A phenylalanine, one of an adjacent pair in a loop, marked the binding site on the bacterial thiamine biosynthesis protein ThiS. The starting binder was a helical miniprotein of 92 residues. All structures and binding effects described here were predicted, and none was measured.

Target: MVVKVKTNFFGQPELEIENPTLRKILLELSNRTEFSIINPVSNRIHGEFKVYLNGVEQEDTSHGIDTVLKEGDKVEVTLIVLSGG

Starting binder: LSRVLRKLLRLAKKTIKRLERIIEKGESDETIRKFAEEAGKEIIKIYKNNKREFYSSAELRKLLSVMGSITPDNIREQLEKLKKLYKKYSSQ

The predicted pose of the binder on its target:
Amino acid sequence: MVVKVKTNFFGQPELEIENPTLRKILLELSNRTEFSIINPVSNRIHGEFKVYLNGVEQEDTSHGIDTVLKEGDKVEVTLIVLSGG
Amino acid sequence: LSRVLRKLLRLAKKTIKRLERIIEKGESDETIRKFAEEAGKEIIKIYKNNKREFYSSAELRKLLSVMGSITPDNIREQLEKLKKLYKKYSSQ
């Protein structure tokens, strides 16, 4: 499935991920940007970023990060320093 | 002009020339996305090495934000914004 990720620092990349979860998306984006967005061991979202799923800010708690996304789900990753505008 | 602002303005100038060429040639959405990712990597490198300056400078944040949010849908808008910022900040 192709997932479009809205960012304010890396354009709007398109990621091809089978059965995409937020964890898979954030790990792939971390690799592609060479900027660690999520800790792969702790599953904590690093403090420089905010992550949104369908406009709802996501926290690094365990329950939602592994839920498989549906077609049309909107993922946004923002670098916080830029979001004051 | 601060050292980081000069660096970002040089990147902005390169980005403007590249965006103009992309638009003139009618390049594909995929080419635009790849360019945005390449620009993003350069931006990330500058940001990571100069975080303090970005927190204290609206100019740096504005330049980064415009260059970091380029998409196929907004490429013309982002080019115009970037040209305005470049002119404004180069004359300081």
């Amino acid at each position: 499935m192709v997932v479009k990720v809205k960012t304010n620092f890396f354009g709007q990349p398109e990621l091809e991920i089978e059965n995409p979860t937020l964890r898979k998306i954030l790990l792939e984006l971390s690799n592609r940007t060479e900027f660690s967005i999520i800790n792969p061991v702790s599953n904590r979202i690093h403090g420089e970023f905010k992550v949104y799923l369908n406009g709802v800010e996501q926290e690094d708690t365990s329950h939602g990060i592994d839920t498989v996304l549906k077609e049309g789900d909107k993922v946004e990753v923002t670098l916080i320093v830029l979001s004051g505008g | 002009l601060s050292r980081v602002l000069r660096k970002l303005l040089r990147l902005a100038k390169k980005t403007i020339k590249r965006l103009e060429r992309i638009i003139e040639k009618g390049e594909s959405d995929e080419t635009i996305r790849k360019f945005a990712e390449e620009a993003g990597k350069e931006i990330i490198k500058i940001y990571k090495n100069n975080k303090r300056e970005f927190y204290s400078s609206a100019e740096l944040r504005k330049l980064l934000s415009v260059m970091g949010s380029i998409t196929p849908d907004n490429i013309r808008e982002q080019l115009e914004k970037l040209k305005k910022l470049y002119k404004k900040y180069s004359s300081q």

The binder's helix 2 lay against the target's Phe9, Phe10 and Phe35. Helices 3 and 4 met target Val81, and helix 4 also reached target Leu82 and the backbone of the phenylalanine loop. Each mutant was made from the running best, initially this starting binder.

## Mutant 1

The edits were Lys41 to Arg, Tyr55 to Phe, Arg61 to Glu and Gly68 to Ser. The predicted grip on the target loosened greatly.

Binder Gly68 had made backbone hydrogen bonds with target Phe9, Phe10 and Gly11. Serine kept only the last, adding one to the target's Asn8 backbone. Binder Phe55 and Glu61 only grazed target Val81, and the wider contacts of binder Arg41 apparently could not compensate.

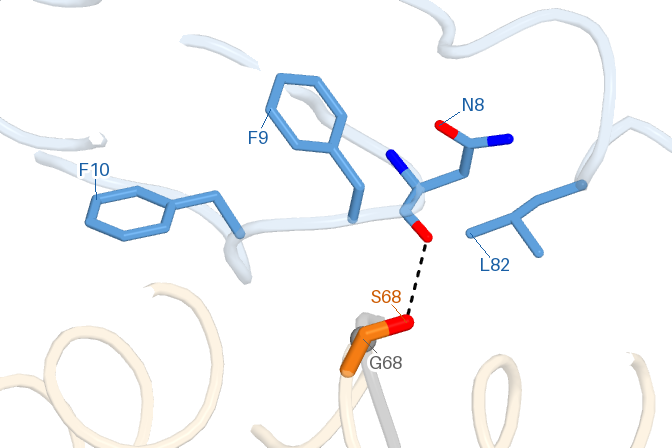
Gly68 to Ser, with the old residue gray, the new side chain orange, and target Asn8, Phe9, Phe10 and Leu82 blue. Each close-up shows one of several predicted models, with close polar atoms joined by dashes; the text goes by what most predictions agree on, which may be fewer bonds.

## Mutant 2

With Tyr47 to Gln, Lys48 to Ile and Gly68 to Asn, the binder was predicted to bind far more loosely.

No reliable pose emerged. Binder Tyr47 had rested against target Phe35, Leu79 and Val81 while hydrogen bonding to target Glu48, a double role that glutamine probably could not fill.

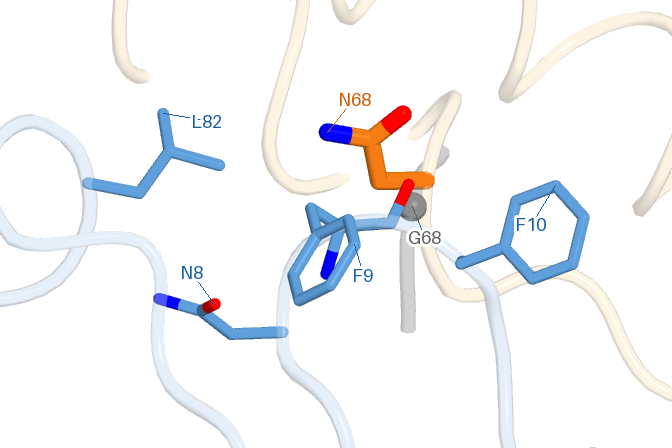
Gly68 to Asn, near target Asn8, Phe9 and Phe10.

## Mutant 3

Tyr47 to Met, Tyr55 to Leu, Leu64 to Ile and Gly68 to His were expected to impair binding severely.

The binder could not be placed with confidence. Losing two aromatic rings beside target Val81 and crowding a histidine against the phenylalanine loop were both plausible causes.

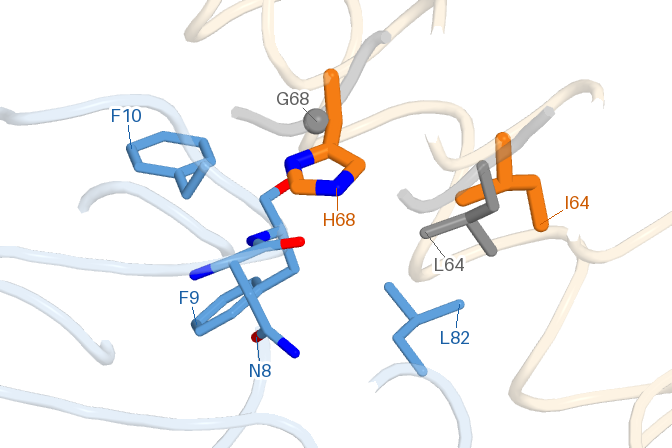
Gly68 to His and Leu64 to Ile, near target Phe9, Phe10 and Leu82.

## Mutant 4

Relative to the running best, Glu37 to Gly, Gly40 to Tyr, Lys41 to Gln and Gly68 to Leu made a much poorer predicted binder.

Binder Tyr40 found target Phe10, Thr33 and Phe35, but the pose shifted. The backbone bonds to the loop vanished, as did the salt bridges from binder Glu37 to target Arg32 and binder Arg33 to target Glu14.

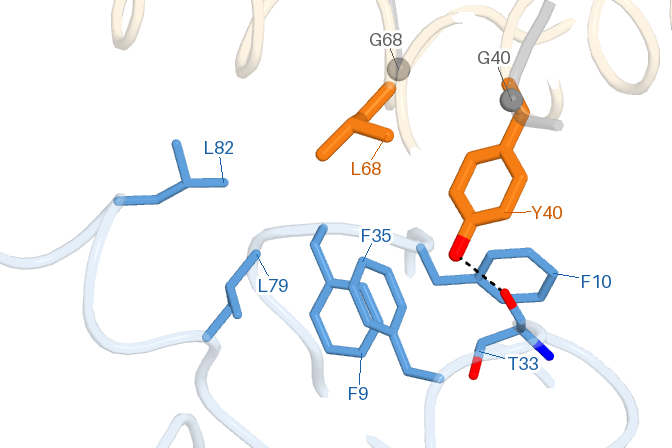
Gly68 to Leu and Gly40 to Tyr, near target Phe9, Phe10, Thr33 and Phe35, with the old binder laid onto the new pose.

## Mutant 5

After Arg33 to Thr, Lys48 to Leu, Lys51 to Asn and Arg61 to Met, the modelled interface was far worse than that of the running best.

Removing these positive charges cost the salt bridges to target Glu14 and Glu48. A hydrogen bond to the target's Glu34 backbone also went, and binder Met61 reached target Val81 but no longer Leu82.

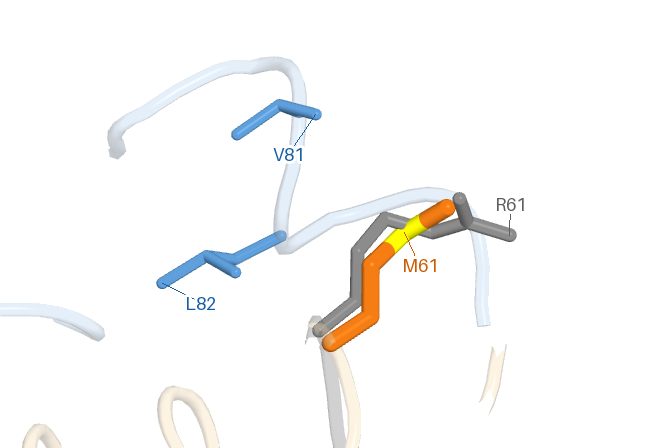
Arg61 to Met, near target Val81 and Leu82.

## Mutant 6

Ala36 to Glu, Lys41 to Leu, Lys48 to Ala and Leu64 to Met moved predicted binding in no clear direction, and were not kept.

Binder Glu36 gained a hydrogen bond to the target's Gly11 backbone, and Leu41 spread over target Phe10, Thr33 and Glu34. Binder Ala48 gave up most of the lysine's contact, so gains and losses may have cancelled.

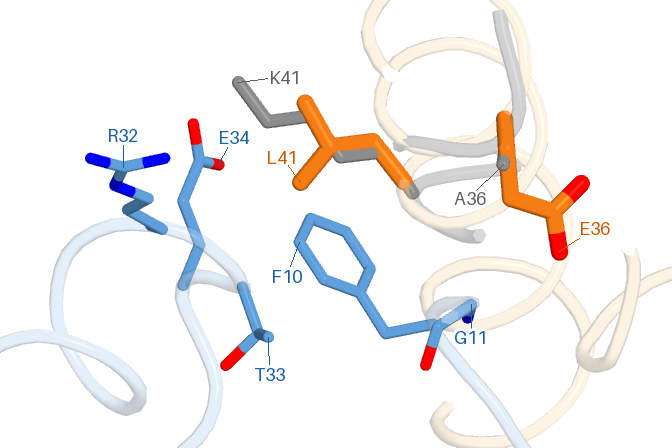
Lys41 to Leu and Ala36 to Glu, near target Phe10, Gly11, Thr33 and Glu34.

## Mutant 7

This mutant carried Lys48 to Leu, Phe54 to Tyr, Leu64 to Gln and Gly68 to Ala. Its computed grip weakened sharply.

Even alanine at binder position 68 lost the backbone bond to target Phe9. Binder Ile44 and Tyr47 came away from target Phe35, while Gln64 set a polar amide against nonpolar target Leu82.

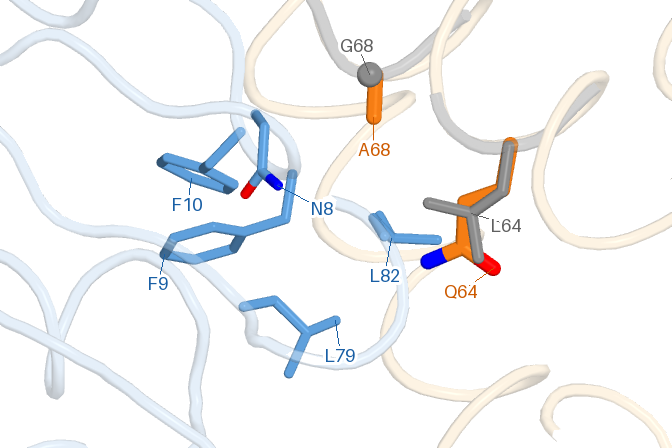
Gly68 to Ala and Leu64 to Gln, near target Phe9, Phe10 and Leu82.

## Mutant 8

Given Lys41 to Ala, Lys51 to Asp, Phe54 to Ile and Leu64 to Val, the binder was predicted to hold the target more loosely.

Reversing the charge at binder position 51 removed the salt bridge to target Glu48, and the short Ala41 scarcely reached target Phe10. Binder Arg61 also lost target Leu82.

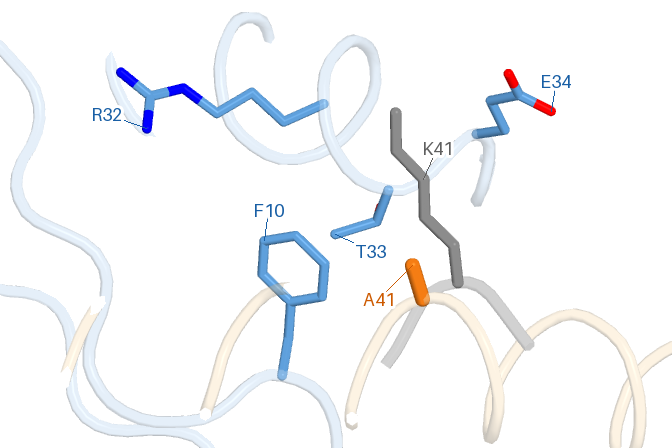
Lys41 to Ala, near target Phe10, Thr33 and Glu34.

## Mutant 9

Ala39 to Val, Lys51 to Arg and Ser65 to Val were expected to improve binding, and this mutant became the running best.

Binder Arg51 kept the salt bridge to target Glu48 and also lay against that residue. Binder Val65 offered target Leu82 a nonpolar partner where serine had hardly reached, and Ile43 gained target Phe9. Binder Val39 made no lasting target contact, leaving its role unexplained.

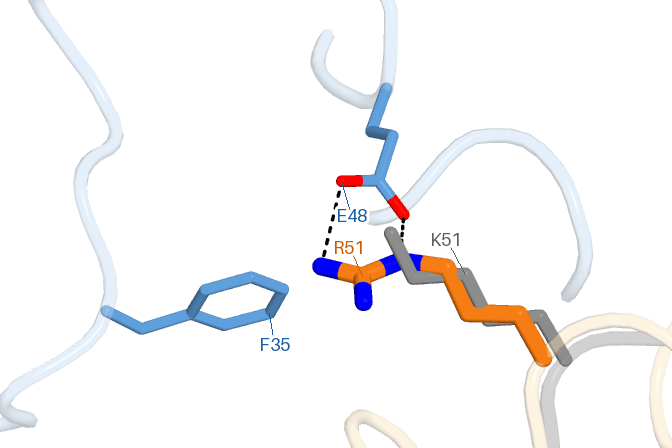
Lys51 to Arg, near target Phe35 and Glu48.

## Mutant 10

Against the new running best, Ile44 to Leu, Tyr55 to Met, Leu64 to Phe and Ser69 to Glu made a better predicted binder. All four were carried forward.

Binder Phe64 added target Leu79 to the Phe9 and Leu82 that leucine had touched, plausibly covering this hydrophobic patch more fully. Binder Glu69 met target Asn8, and Lys41 traded target Phe10 for a salt bridge with Glu34. Together, these gains apparently outweighed losses such as binder Leu44 releasing target Phe10.

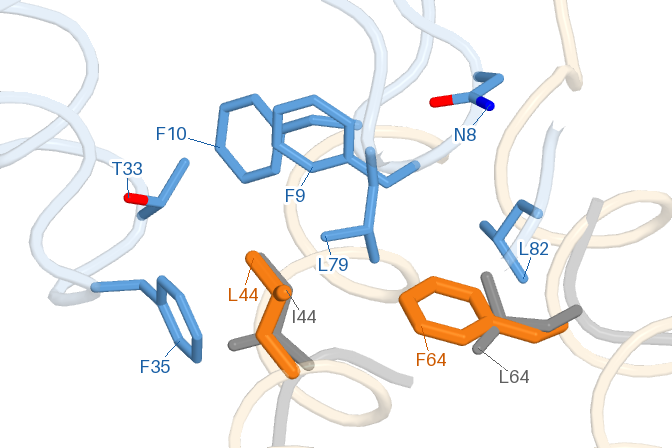
Ile44 to Leu and Leu64 to Phe, near target Phe9, Phe35, Leu79 and Leu82.

## Mutant 11

With Glu37 to Asp, Lys41 to Leu and Phe54 to Leu, the modelled interface fell far below that of the running best.

Aspartate kept the charge but, being one carbon shorter, seemingly could not reach target Arg32. Binder Leu41, tolerated in mutant 6, now cost the salt bridge to target Glu34. The same edit can carry a different price in a new background.

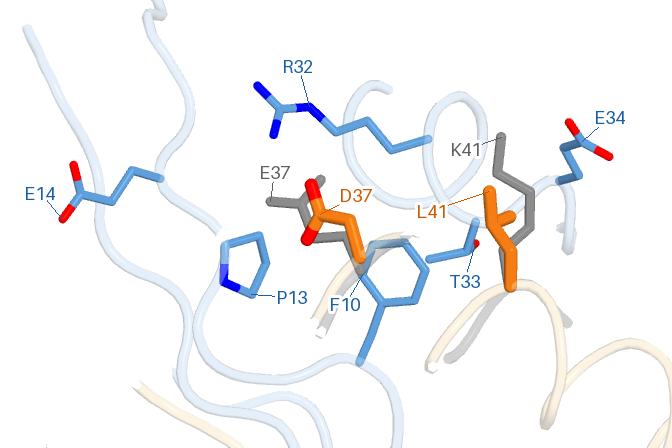
Lys41 to Leu and Glu37 to Asp, near target Phe10, Arg32 and Glu34.

## Mutant 12

Glu37 to Ser, Tyr47 to Asp and Lys48 to Met sent predicted binding steeply downward.

The salt bridge to target Arg32 disappeared again. Binder Asp47 lost the tyrosine's hydrophobic contacts and its hydrogen bond to target Glu48. Binder Met48 extended to target Glu48 and Leu79, apparently too little to replace the ring.

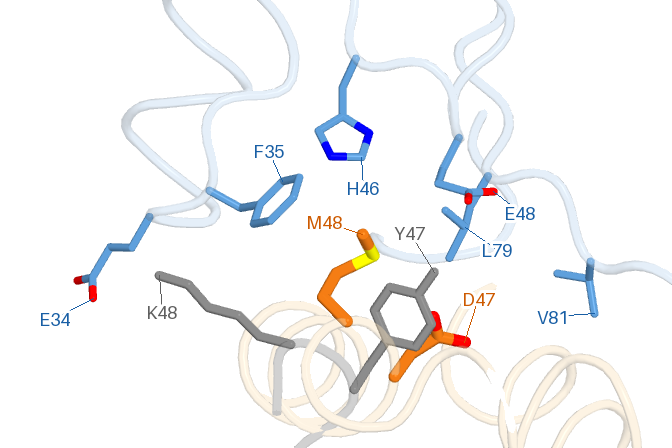
Tyr47 to Asp and Lys48 to Met, near target Phe35, Glu48, Leu79 and Val81.

## Mutant 13

The edits were Glu37 to His, Lys41 to His and Glu69 to Arg. The predicted grip slackened greatly.

Both histidines still touched the target, but the salt bridge to its Arg32 was lost and that to its Glu34 became a hydrogen bond. Binder Arg69 stayed against target Asn8. Contact alone seemed a poor substitute for paired charges.

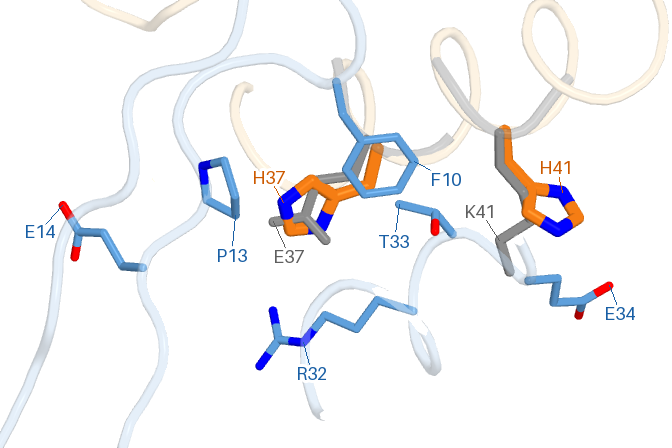
Lys41 to His and Glu37 to His, near target Phe10, Arg32 and Glu34.

## Mutant 14

Carrying Gly40 to Ala, Tyr47 to His and Gly68 to Asn, the binder was computed to bind much more loosely.

Binder His47 preserved the hydrogen bond to target Glu48 but lost target Phe35 and Val81. Binder Asn68 retained only the backbone bond to target Gly11, and Arg33 parted from target Glu14.

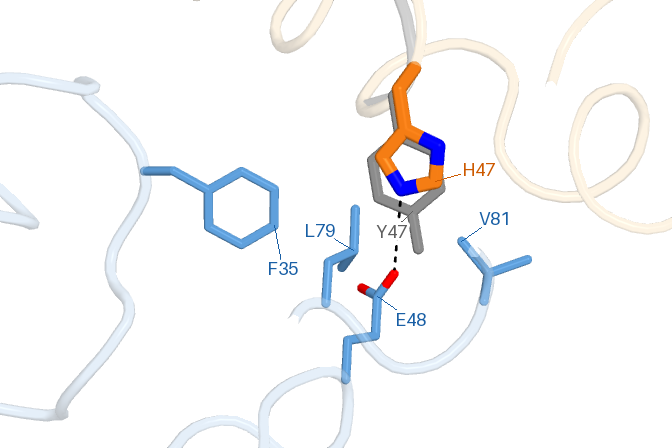
Tyr47 to His, near target Phe35, Glu48, Leu79 and Val81.

## Mutant 15

Leu44 to Phe, Phe54 to Leu, Gly68 to Phe and Thr71 to His were predicted to damage binding badly.

The pose was too uncertain to interpret. Large rings at binder positions 44 and 68 may have crowded target Phe9, which both original residues had contacted.

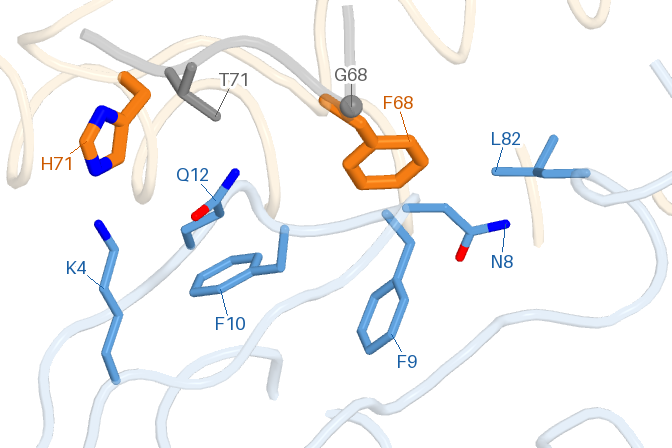
Gly68 to Phe and Thr71 to His, near target Phe9, Phe10 and Gln12.

## Mutant 16

Compared with the running best, Gly40 to Val, Lys41 to Asn, Lys48 to Gly and Gly68 to Val gave a far poorer predicted binder.

No dependable complex was modelled. Both replaced glycines had faced target Phe9 and Phe10, so branched valines perhaps prevented a close approach.

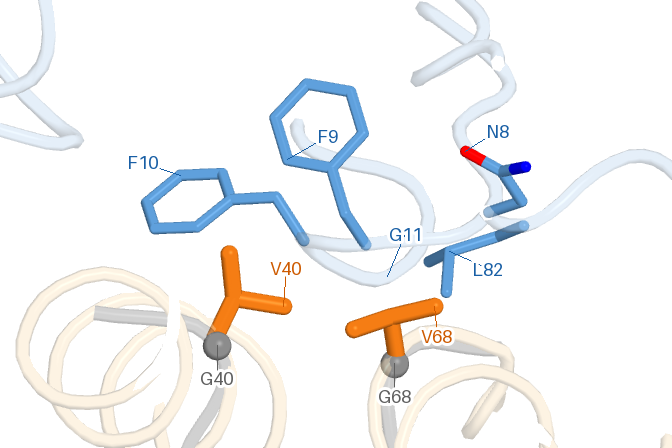
Gly68 to Val and Gly40 to Val, near target Phe9, Phe10 and Gly11, with the mutant laid onto the earlier pose.

## Mutant 17

After Leu44 to Phe, Arg51 to Ser, Val65 to Thr and Gly68 to Met, the computed interface was much worse than that of the running best.

Without a trustworthy pose, the cause remained open. Serine could not supply a salt bridge to target Glu48, and methionine may have obstructed the phenylalanine loop.

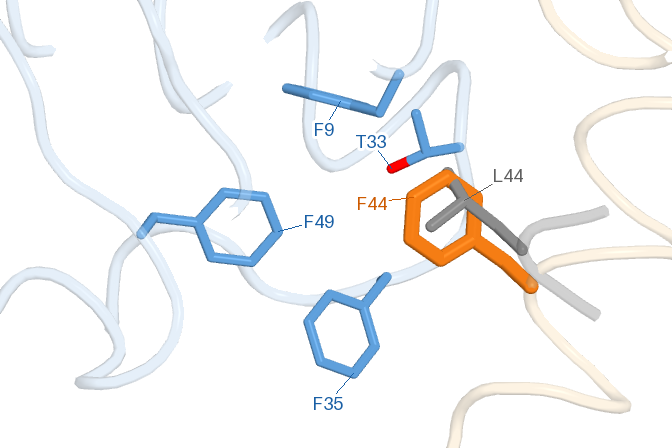
Leu44 to Phe, near target Phe9, Thr33, Phe35 and Phe49.

## The final design

Mutant 10 was the overall best, predicted to bind far better than the start. It carried Ala39 to Val, Ile44 to Leu, Lys51 to Arg, Tyr55 to Met, Leu64 to Phe, Ser65 to Val and Ser69 to Glu.

Final binder: LSRVLRKLLRLAKKTIKRLERIIEKGESDETIRKFAEEVGKEILKIYKNNRREFMSSAELRKLFVVMGEITPDNIREQLEKLKKLYKKYSSQ

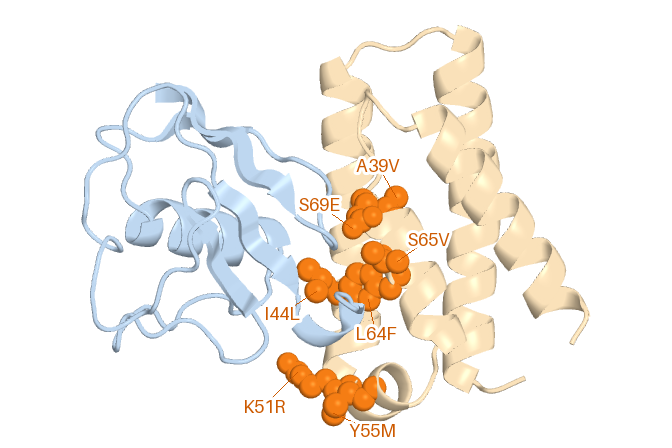
The final complex, with the target pale blue, the binder pale orange and side chains that differ from the start as orange spheres.

## What the predictions favored

Because edits always came in groups, each preference was an inference. The predictions favored glycine at binder position 68, where the backbone bonded directly to the target's phenylalanine loop. Every mutant with a side chain there fared far worse.

Hydrophobic contact was best supplied by binder Tyr47 across target Phe35, Leu79 and Val81, an aliphatic residue at 44 against target Phe9 and Phe35, and Phe64 and Val65 beside target Leu82. Around these, the favored charge pairs were binder Arg33 with target Glu14, Glu37 with target Arg32, Lys41 with target Glu34, and arginine or lysine at 51 with target Glu48.

In the binder, the predictions argued against replacing Gly68 or Tyr47, shortening or neutralizing Glu37, removing the positive charge at 51, and, less certainly, placing a ring at 44.